Editing a nanobody against archaeal elongation factor 1-beta

The surface this nanobody covers on archaeal elongation factor 1-beta is made of beta strands, a loop and both ends of the target chain. Much of it is nonpolar, lined with alanine, valine, isoleucine and methionine, with polar and charged side chains among them. Every structure and binding effect described here is computed, not measured.

Target sequence: MGAVAVILRVMPESPEVDIEALKAAIREKIPGVSDMRDEPIGFGLVALKVATVIQDEEGATDGIESQFLDIPGVDRAEIVDLSRMI

Starting nanobody: QVQLQESGGGLVQPGGSLRLSCAASGFTFRESNMSWVRQAPGEGREWVSSILGRGGPAYYADSVKGRFTIARDNVKNTLYLLMDSLKSDDTAVYYCARVEVTIDDIDVSWGQGTQVTVSS

Modelled complex:
């Protein structure tokens, strides 16, 4: 049992969401954030890929997705990759 | 250039205590995820504990919970492992590791290790 690196894809609610403000909110509210990258998807929308670290325990994946959904401006947050940190 | 140097290992009796230190340089220590990993003779590496950067939480392996404490000093750029209630099963080389997690990769930089021997 250890720490796991999780890559999430975060979809903003609309093209009007300020992506830099969303990044700042994510860093403030999500304690394990280690990297973020813009992912342009067309039609004025930009998704974010976010690398974060969580404890490998029951419910952790649902928990991290729910934390992202509580951030204003987030429409969806889905885990797209999981790797053991060590 | 990342540099990690462990110290503080030694010979100790069961029930004893040790404090391991890891002096770090060549990267932004306060922002980095740091780990302790140990390797006993003839065994694979075993994760012991991690402490996340930017004021993040600490995590522990079940085998050391309640006995070991990971700590960091961001002024001195030093990682610690405070080891209490040591058992013979804790005998190992203890490595400090910096773990950089990005979208593309996980990159681990290792120290040289410090030997901890728990023997009656």
């Amino acid at each position: 049992m250890g720490a796991v690196a999780v890559i999430l894809r975060v979809m903003p609610e609309s093209p009007e969401v300020d992506i830099e403000a969303l990044k700042a909110a994510i860093r403030e509210k999500i304690p394990g954030v280690s990297d973020m990258r813009d992912e342009p998807i067309g039609f004025g929308l930009v998704a974010l890929k976010v690398a974060t670290v969580i404890q490998d325990e029951e419910g952790a994946t649902d928990g991290i997705e729910s934390q992202f959904l509580d951030i204003p401006g987030v429409d969806r947050a889905e885990i797209v990759d999981l790797s053991r940190m060590i | 250039q990342v540099q990690l140097q462990e110290s503080g290992g030694g010979l100790v009796q069961p029930g004893g205590s040790l404090r391991l230190s890891c002096a770090a340089s060549g990267f932004t220590f306060r922002e980095s995820n740091m780990s302790w990993v140990r390797q006993a003779p003839g065994e694979g590496r075993e994760w012991v504990s991690s402490i996340l950067g930017r004021g993040g939480p600490a995590y522990y392996a079940d085998s050391v919970k309640g006995r070991f404490t990971i700590a960091r000093d961001n002024v001195k750029n030093t990682l610690y492992l405070l080891m209490d209630s040591l058992k013979s099963d804790d005998t190992a080389v203890y490595y400090c590791a910096r773990v950089e997690v990005t979208i593309d990769d996980i990159d681990v930089s290792w120290g040289q290790g410090t030997q901890v021997t728990v023997s009656s």

Residues are numbered sequentially along each chain, not by an antibody scheme. The binder's CDR3 loop lies against the target strand bearing Ser34, Asp35 and Arg37, and reaches across to target Ala5, Met85 and Ile86. Its CDR2 meets target Pro31 and Val53 through Gln55, while framework residues cover the target's chain ends. Each round makes one edit to the running best, which is at first the starting nanobody.

Round 1. The edit p.Ile103Pro replaces a CDR3 residue that touches target Ile7, Asp35, Arg37, Lys49, Val50 and Ala51, and whose backbone hydrogen-bonds to Asp35. Here's what it does to this binder: it sharply lowers predicted affinity. No reliable binding arrangement emerges. Proline lacks an amide hydrogen and restricts the backbone, so it probably disrupts the pairing with target Asp35.

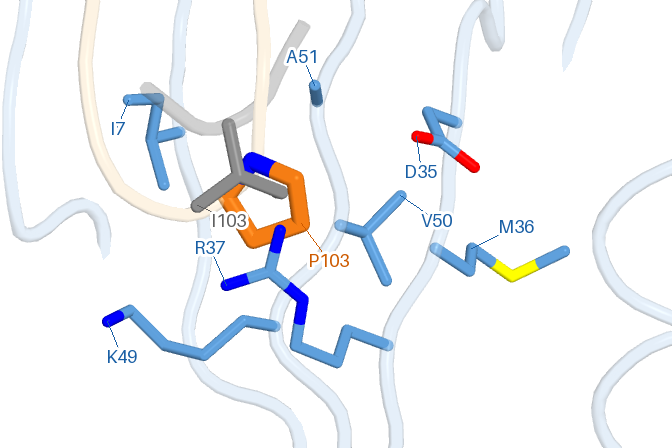
The p.Ile103Pro site, with the old side chain in gray, the new one in orange, and target residues including Asp35, Arg37 and Lys49 in blue. Each close-up shows one of several predicted models, with close polar atoms joined by dashes; the text goes by what most predictions agree on, which may be fewer bonds.

Round 2. In CDR2, p.Leu52Asn changes a leucine that rests against target Val53. Against the target, this form is predicted to perform far worse than the running best. Its placement becomes uncertain. Asparagine is close to leucine in size, but its polar amide is likely a poor partner for a valine.

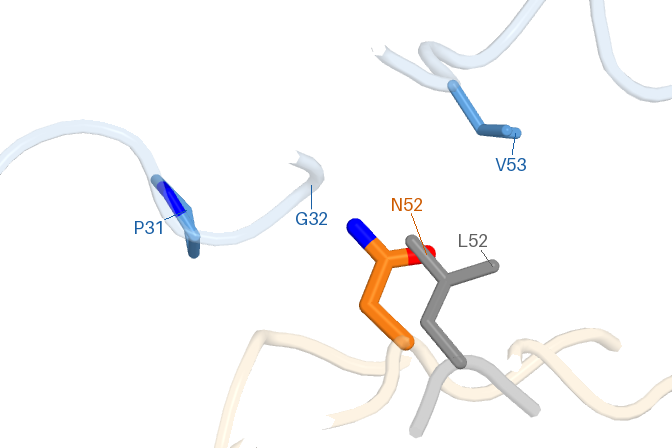
The p.Leu52Asn site beside target Pro31, Gly32 and Val53.

Round 3. The edit p.Thr102Leu alters a CDR3 threonine lying against target Asp35. The computed verdict on this variant: strongly detrimental. There is no dependable model of the new contacts, but a larger, wholly nonpolar side chain may sit badly beside a charged aspartate.

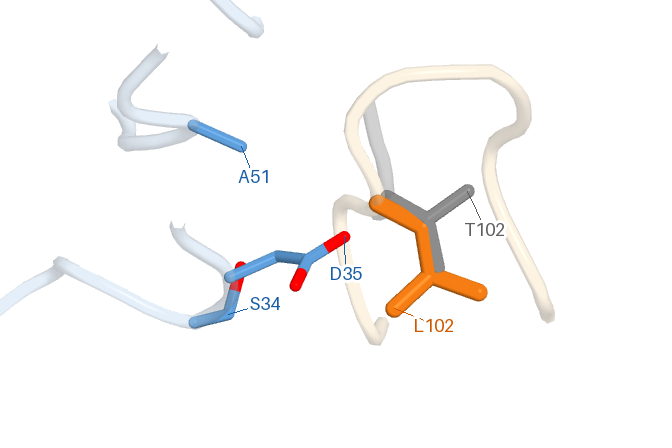
The p.Thr102Leu site with target Ser34, Asp35 and Ala51.

Round 4. With p.Ile103Asp, an acid replaces the isoleucine that touches target Asp35, Arg37, Lys49 and their nonpolar neighbors. The effect on this binder is a steep fall in predicted affinity. The complex has no trustworthy geometry. Despite the positive charges nearby, partly burying a carboxylate next to target Asp35 plausibly costs more than it returns.

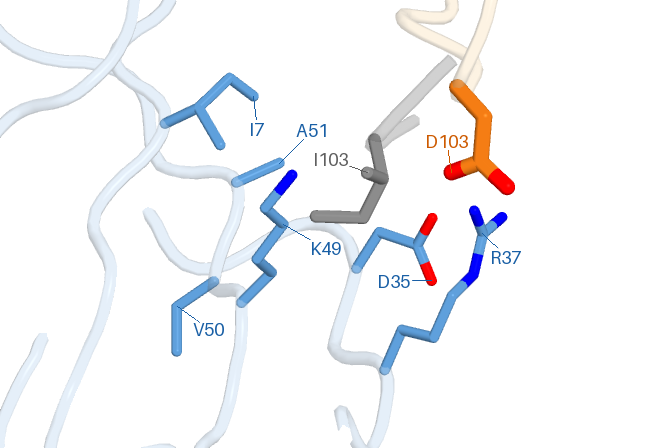
The p.Ile103Asp variant laid onto the earlier design's pose, near target Asp35, Arg37 and Lys49.

Round 5. The edit p.Ile103Val trims one carbon from the same isoleucine, which reaches target Ile7, Val50 and Ala51. This form is predicted to perform better than the running best, and it is carried forward. Binder Val103 keeps the backbone hydrogen bond to target Asp35 and still touches Asp35, Arg37 and Lys49, but gives up Ile7, Val50 and Ala51. Lost contacts do not explain a gain; perhaps valine keeps the branched, nonpolar character with less crowding.

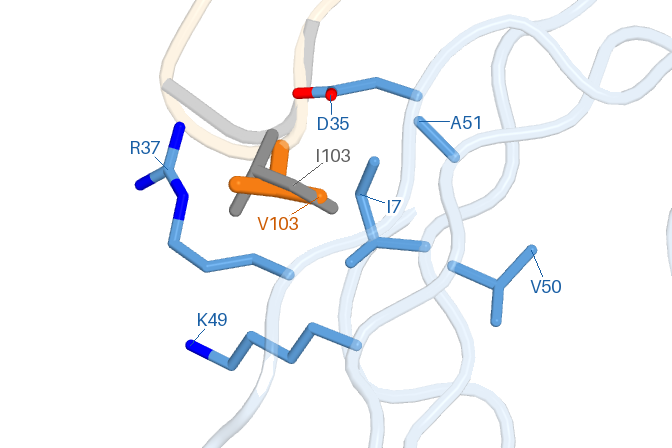
The p.Ile103Val site among target Ile7, Asp35, Arg37, Lys49, Val50 and Ala51.

Round 6. In CDR2, p.Pro57Ala removes a ring that leans on target Pro31. The modelled verdict: strongly detrimental. The binder no longer settles into a clear position. Proline probably both supplies a contact surface and holds the loop in shape.

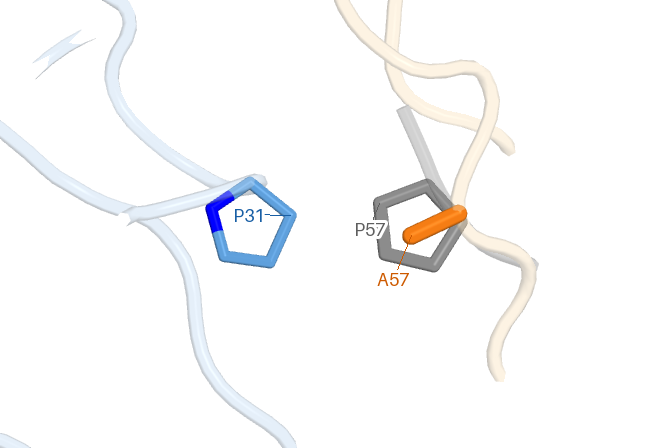
The p.Pro57Ala site facing target Pro31.

Round 7. The edit p.Val101Trp enlarges a CDR3 residue that sits against target Ala5, Ser34 and Met85. Here's what it does: it greatly lowers expected affinity. No convincing complex results, which suggests that an indole ring is too large for the space the valine fills.

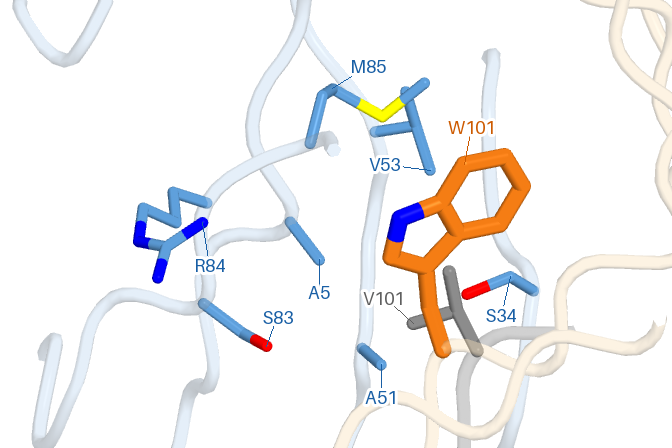
The p.Val101Trp site with target residues including Ala5, Ser34 and Met85.

Round 8. With p.Ile106Val, a CDR3 isoleucine touching target Ala5 and Met85 loses one carbon. Against the target, this form is computed to do far worse than the running best. Valine only grazes target Ala5, Ser83 and Met85, and binder Tyr59 loses a hydrogen bond to the backbone of target Val53. The trimming that helped at binder position 103 seems here to leave the side chain short of its partners.

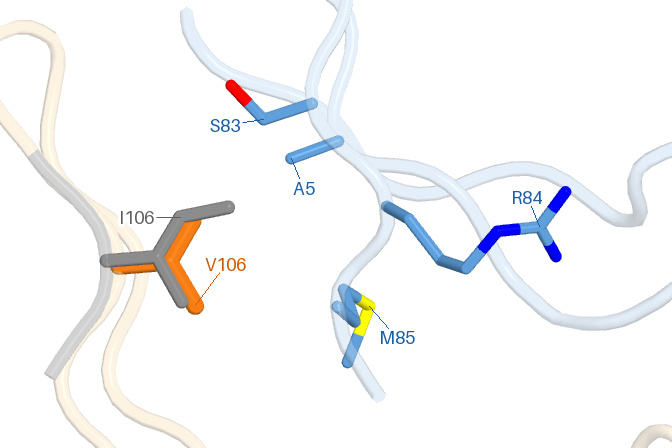
The p.Ile106Val site near target Ala5, Ser83, Arg84 and Met85.

Round 9. The edit p.Pro57Leu puts a larger, flexible side chain in place of the proline that meets target Pro31. The predicted verdict: detrimental. Leucine keeps that contact, and binder Arg54 now lies against target Arg27. Retained nonpolar contact may explain why the loss is milder than with alanine, while a looser loop or the meeting of two positive charges could account for the decline.

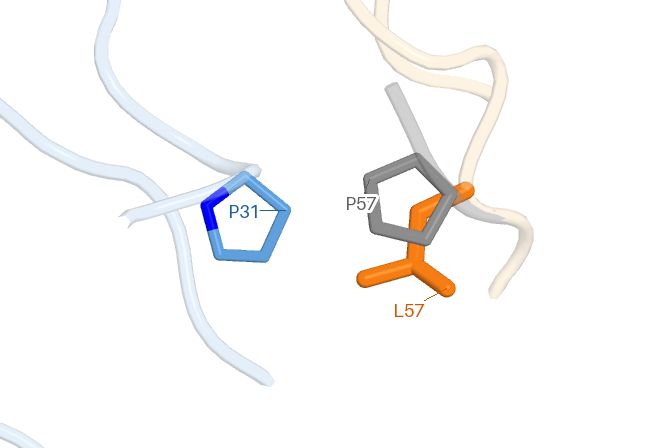
The p.Pro57Leu site next to target Pro31.

Round 10. In CDR3, p.Val99Phe replaces a valine nestled against target Met85 and Ile86. For this binder, the edit means much lower predicted affinity. The model cannot place the nanobody with confidence. An aromatic ring probably crowds the target's C-terminal residues.

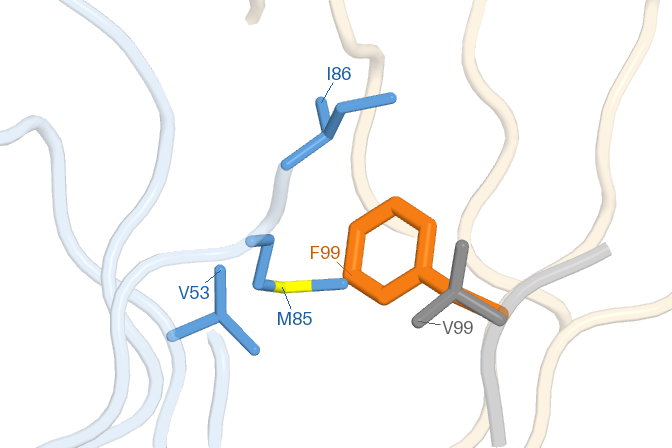
The p.Val99Phe site with target Val53, Met85 and Ile86.

Round 11. The edit p.Ser35Tyr changes a CDR1 serine that lightly brushes target Met85 and Ile86. The tyrosine form is expected to perform far worse than the running best. Its binding geometry is unresolved. A light contact need not mean spare room, and tyrosine may take up space the target's tail needs.

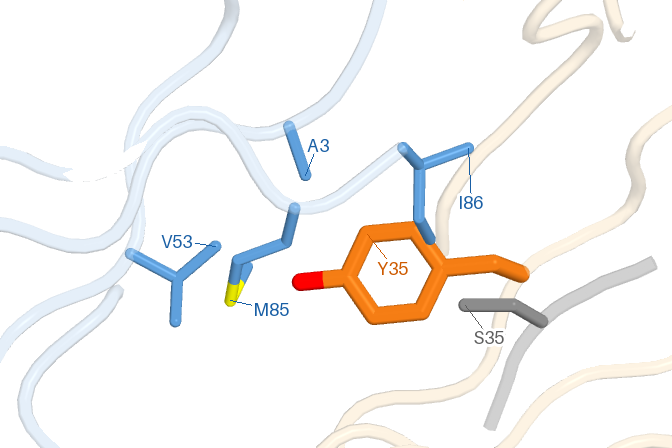
The p.Ser35Tyr site among target Ala3, Val53, Met85 and Ile86.

Round 12. With p.Tyr59Phe, a CDR2 tyrosine loses its hydroxyl; the old residue hydrogen-bonds to the backbone of target Val53 and touches Val53, Ile54 and Gln55. The computed verdict: beneficial, so the edit joins p.Ile103Val in the running best. Phenylalanine contacts target Ala3, Ile54 and Gln55, and binder Ser35 now rests against target Ile86. The hydrogen bond may not have repaid the cost of stripping water from the hydroxyl, and without it the ring seems free to settle toward target Ala3.

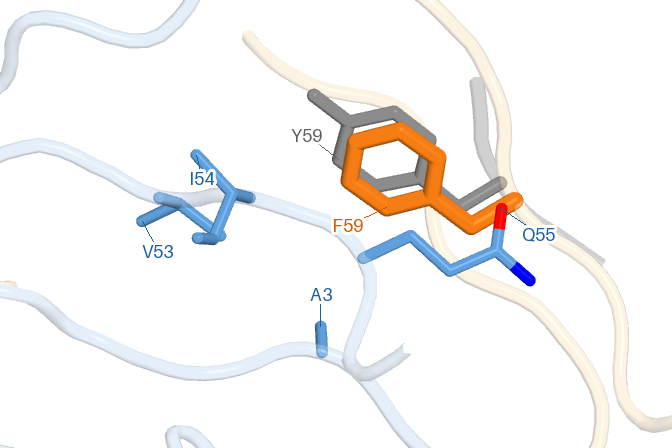
The p.Tyr59Phe site with target Ala3, Val53, Ile54 and Gln55.

Round 13. The edit p.Leu52Gly removes the CDR2 side chain covering target Val53. Here's what that does: it cuts modelled affinity severely. Glycine makes no lasting target contact. Binder Phe59 picks up target Val53, and binder Val101 trades its packing against target Ser34 for a backbone hydrogen bond. Binder Asn33 loses its hydrogen bond to that serine, and binder Ser35 its contact with target Ile86. The gap left by leucine apparently shifts the wider interface.

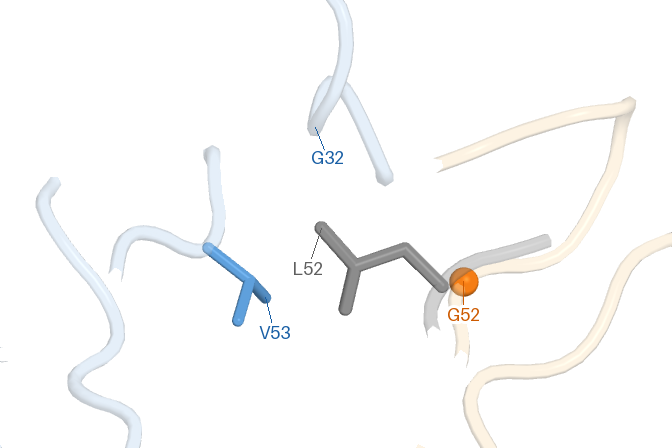
The p.Leu52Gly site beside target Gly32 and Val53.

Round 14. In CDR3, p.Val101Ala shrinks the valine touching target Ala5, Ser34 and Met85. This form is predicted to fall far below the running best. Alanine makes only a backbone hydrogen bond to target Ser34. Binder Asn33 moves its hydrogen bond from that serine to the backbone of target Gly32 and touches target Val53, while binder Leu52 also meets that glycine. Binder Ser35 and Val99 lose their hold on target Ile86. Taken with the tryptophan result, this suggests a space sized for valine.

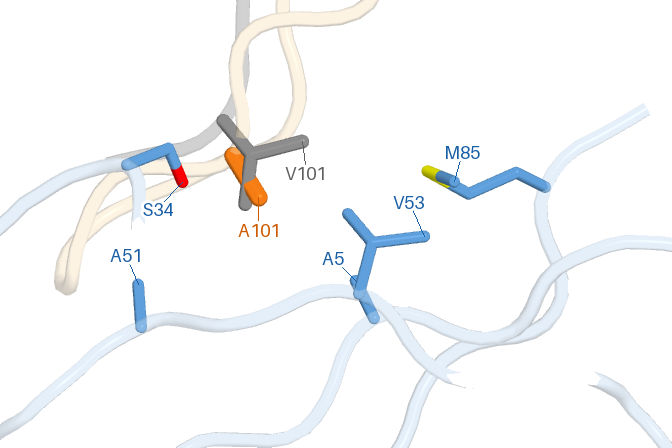
The p.Val101Ala site with target Ala5, Ser34, Ala51, Val53 and Met85.

Round 15. The edit p.Ala97Met lengthens a residue at the base of CDR3 that only just reaches target Ile86. The modelled verdict: strongly detrimental. No well-defined complex appears. Methionine likely intrudes where the target's last residue sits, or disturbs the base of the loop.

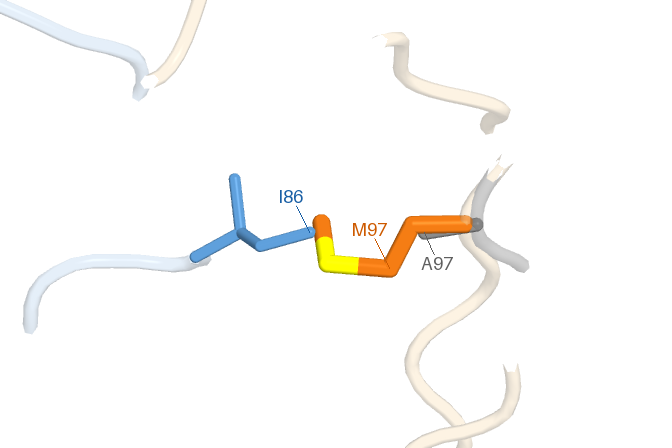
The p.Ala97Met variant laid onto the earlier design's pose, with target Ile86.

Round 16. With p.Ile106Tyr, an aromatic ring replaces the isoleucine against target Ala5 and Met85. The effect is a large drop in expected affinity. The binder's position becomes indeterminate. Since valine also fared badly, the site probably needs a particular size and shape, which tyrosine overshoots.

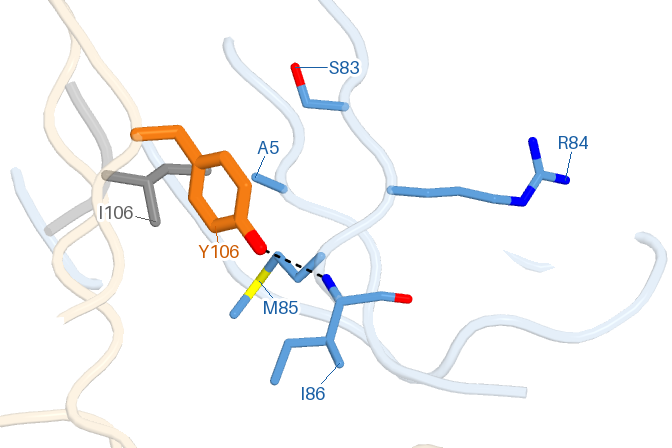
The p.Ile106Tyr site near target Ala5, Ser83, Arg84, Met85 and Ile86.

Round 17. The edit p.Ile106Thr sets a smaller, polar residue at that same contact with target Ala5 and Met85. Against the target, this form is computed to perform far worse than the running best. Threonine merely skims target Met85; binder Pro57 also loses its packing with target Pro31, as does binder Val101 with target Ser34. Threonine keeps the branching but apparently lacks the nonpolar reach.

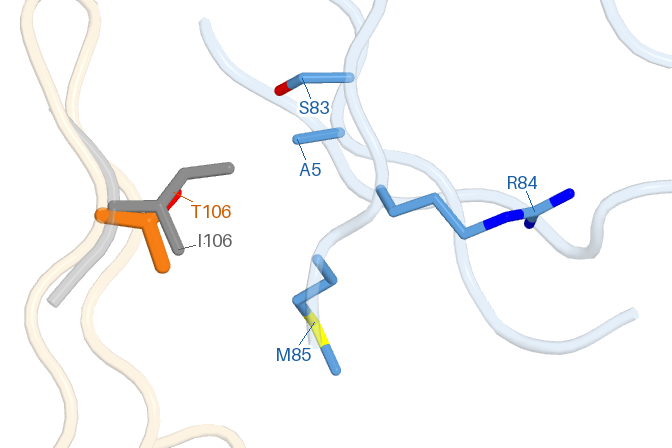
The p.Ile106Thr site with target Ala5, Ser83, Arg84 and Met85.

Round 18. In CDR2, p.Leu52Met swaps the leucine on target Val53 for an unbranched nonpolar residue. The predicted verdict: strongly detrimental. Methionine keeps target Val53 and adds target Met85, but binder Val101 loses that residue, and binder Trp47 shifts from target Met1 to Ala3. The longer side chain may gain its contact at a neighbor's expense, though these changes hardly explain so large a loss.

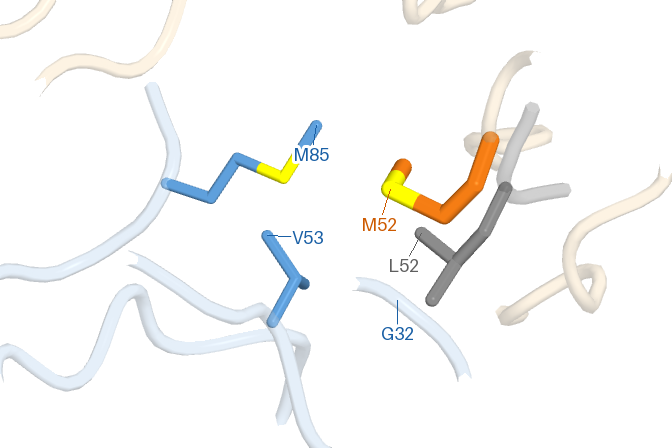
The p.Leu52Met site beside target Gly32, Val53 and Met85.

Round 19. The edit p.Ala97Trp puts the largest side chain where alanine makes glancing contact with target Ile86. Here's what it does to this binder: it drastically lowers predicted affinity. No credible binding arrangement is found. As with methionine at this position, a lack of room is the likely cause.

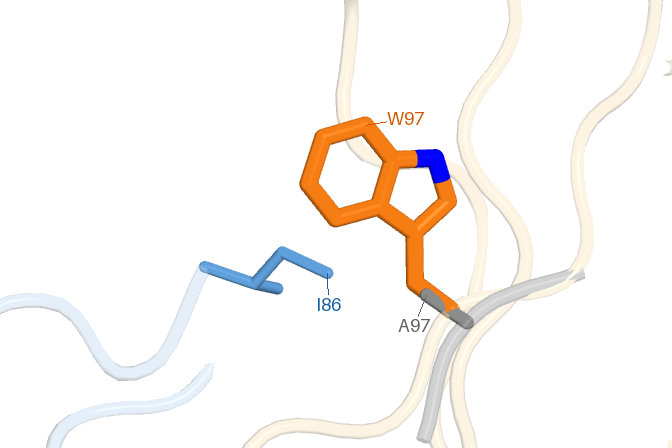
The p.Ala97Trp variant laid onto the earlier design's pose, with target Ile86.

The best design overall is p.Tyr59Phe+p.Ile103Val. It is predicted to bind far better than the starting nanobody, and its modelled interface carries moderate confidence.

Final sequence: QVQLQESGGGLVQPGGSLRLSCAASGFTFRESNMSWVRQAPGEGREWVSSILGRGGPAFYADSVKGRFTIARDNVKNTLYLLMDSLKSDDTAVYYCARVEVTVDDIDVSWGQGTQVTVSS

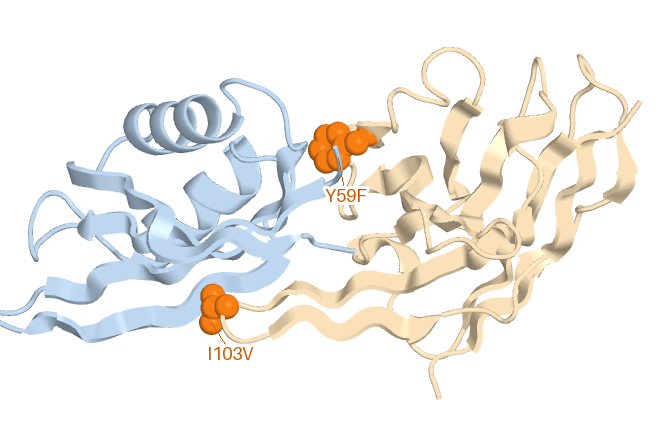
The whole final complex, with the target in pale blue, the binder in pale orange, and the side chains changed by p.Tyr59Phe+p.Ile103Val as orange spheres.

For this target, the predictions favor closely sized nonpolar side chains. In CDR3, Val99 meets target Met85 and Ile86, while binder Val101 and Ile106 cover target Ala5 and Met85. Binder position 103 does best, among the residues tried, as a valine whose backbone bonds to target Asp35. On either side, binder Thr102 is preferred to leucine, and binder Asp104, which no round tests, forms a salt bridge with target Arg37.

In CDR2, the predictions favor Leu52 against target Val53, a rigid Pro57 against target Pro31, and phenylalanine over tyrosine at position 59, beside target Ala3, Ile54 and Gln55. The target's terminal Ile86 lies against binder framework residues Val37, Trp47 and Trp110, and nearby binder Ser35 and Ala97 appear best left small.

On the binder, the changes to avoid are added bulk at positions 35, 97, 99, 101 and 106, shorter side chains at 52, 101 and 106, polar replacements at 52, 103 and 106, and proline at 103. Even conservative swaps need checking site by site: changing isoleucine to valine raises predicted affinity at 103 and sharply lowers it at 106.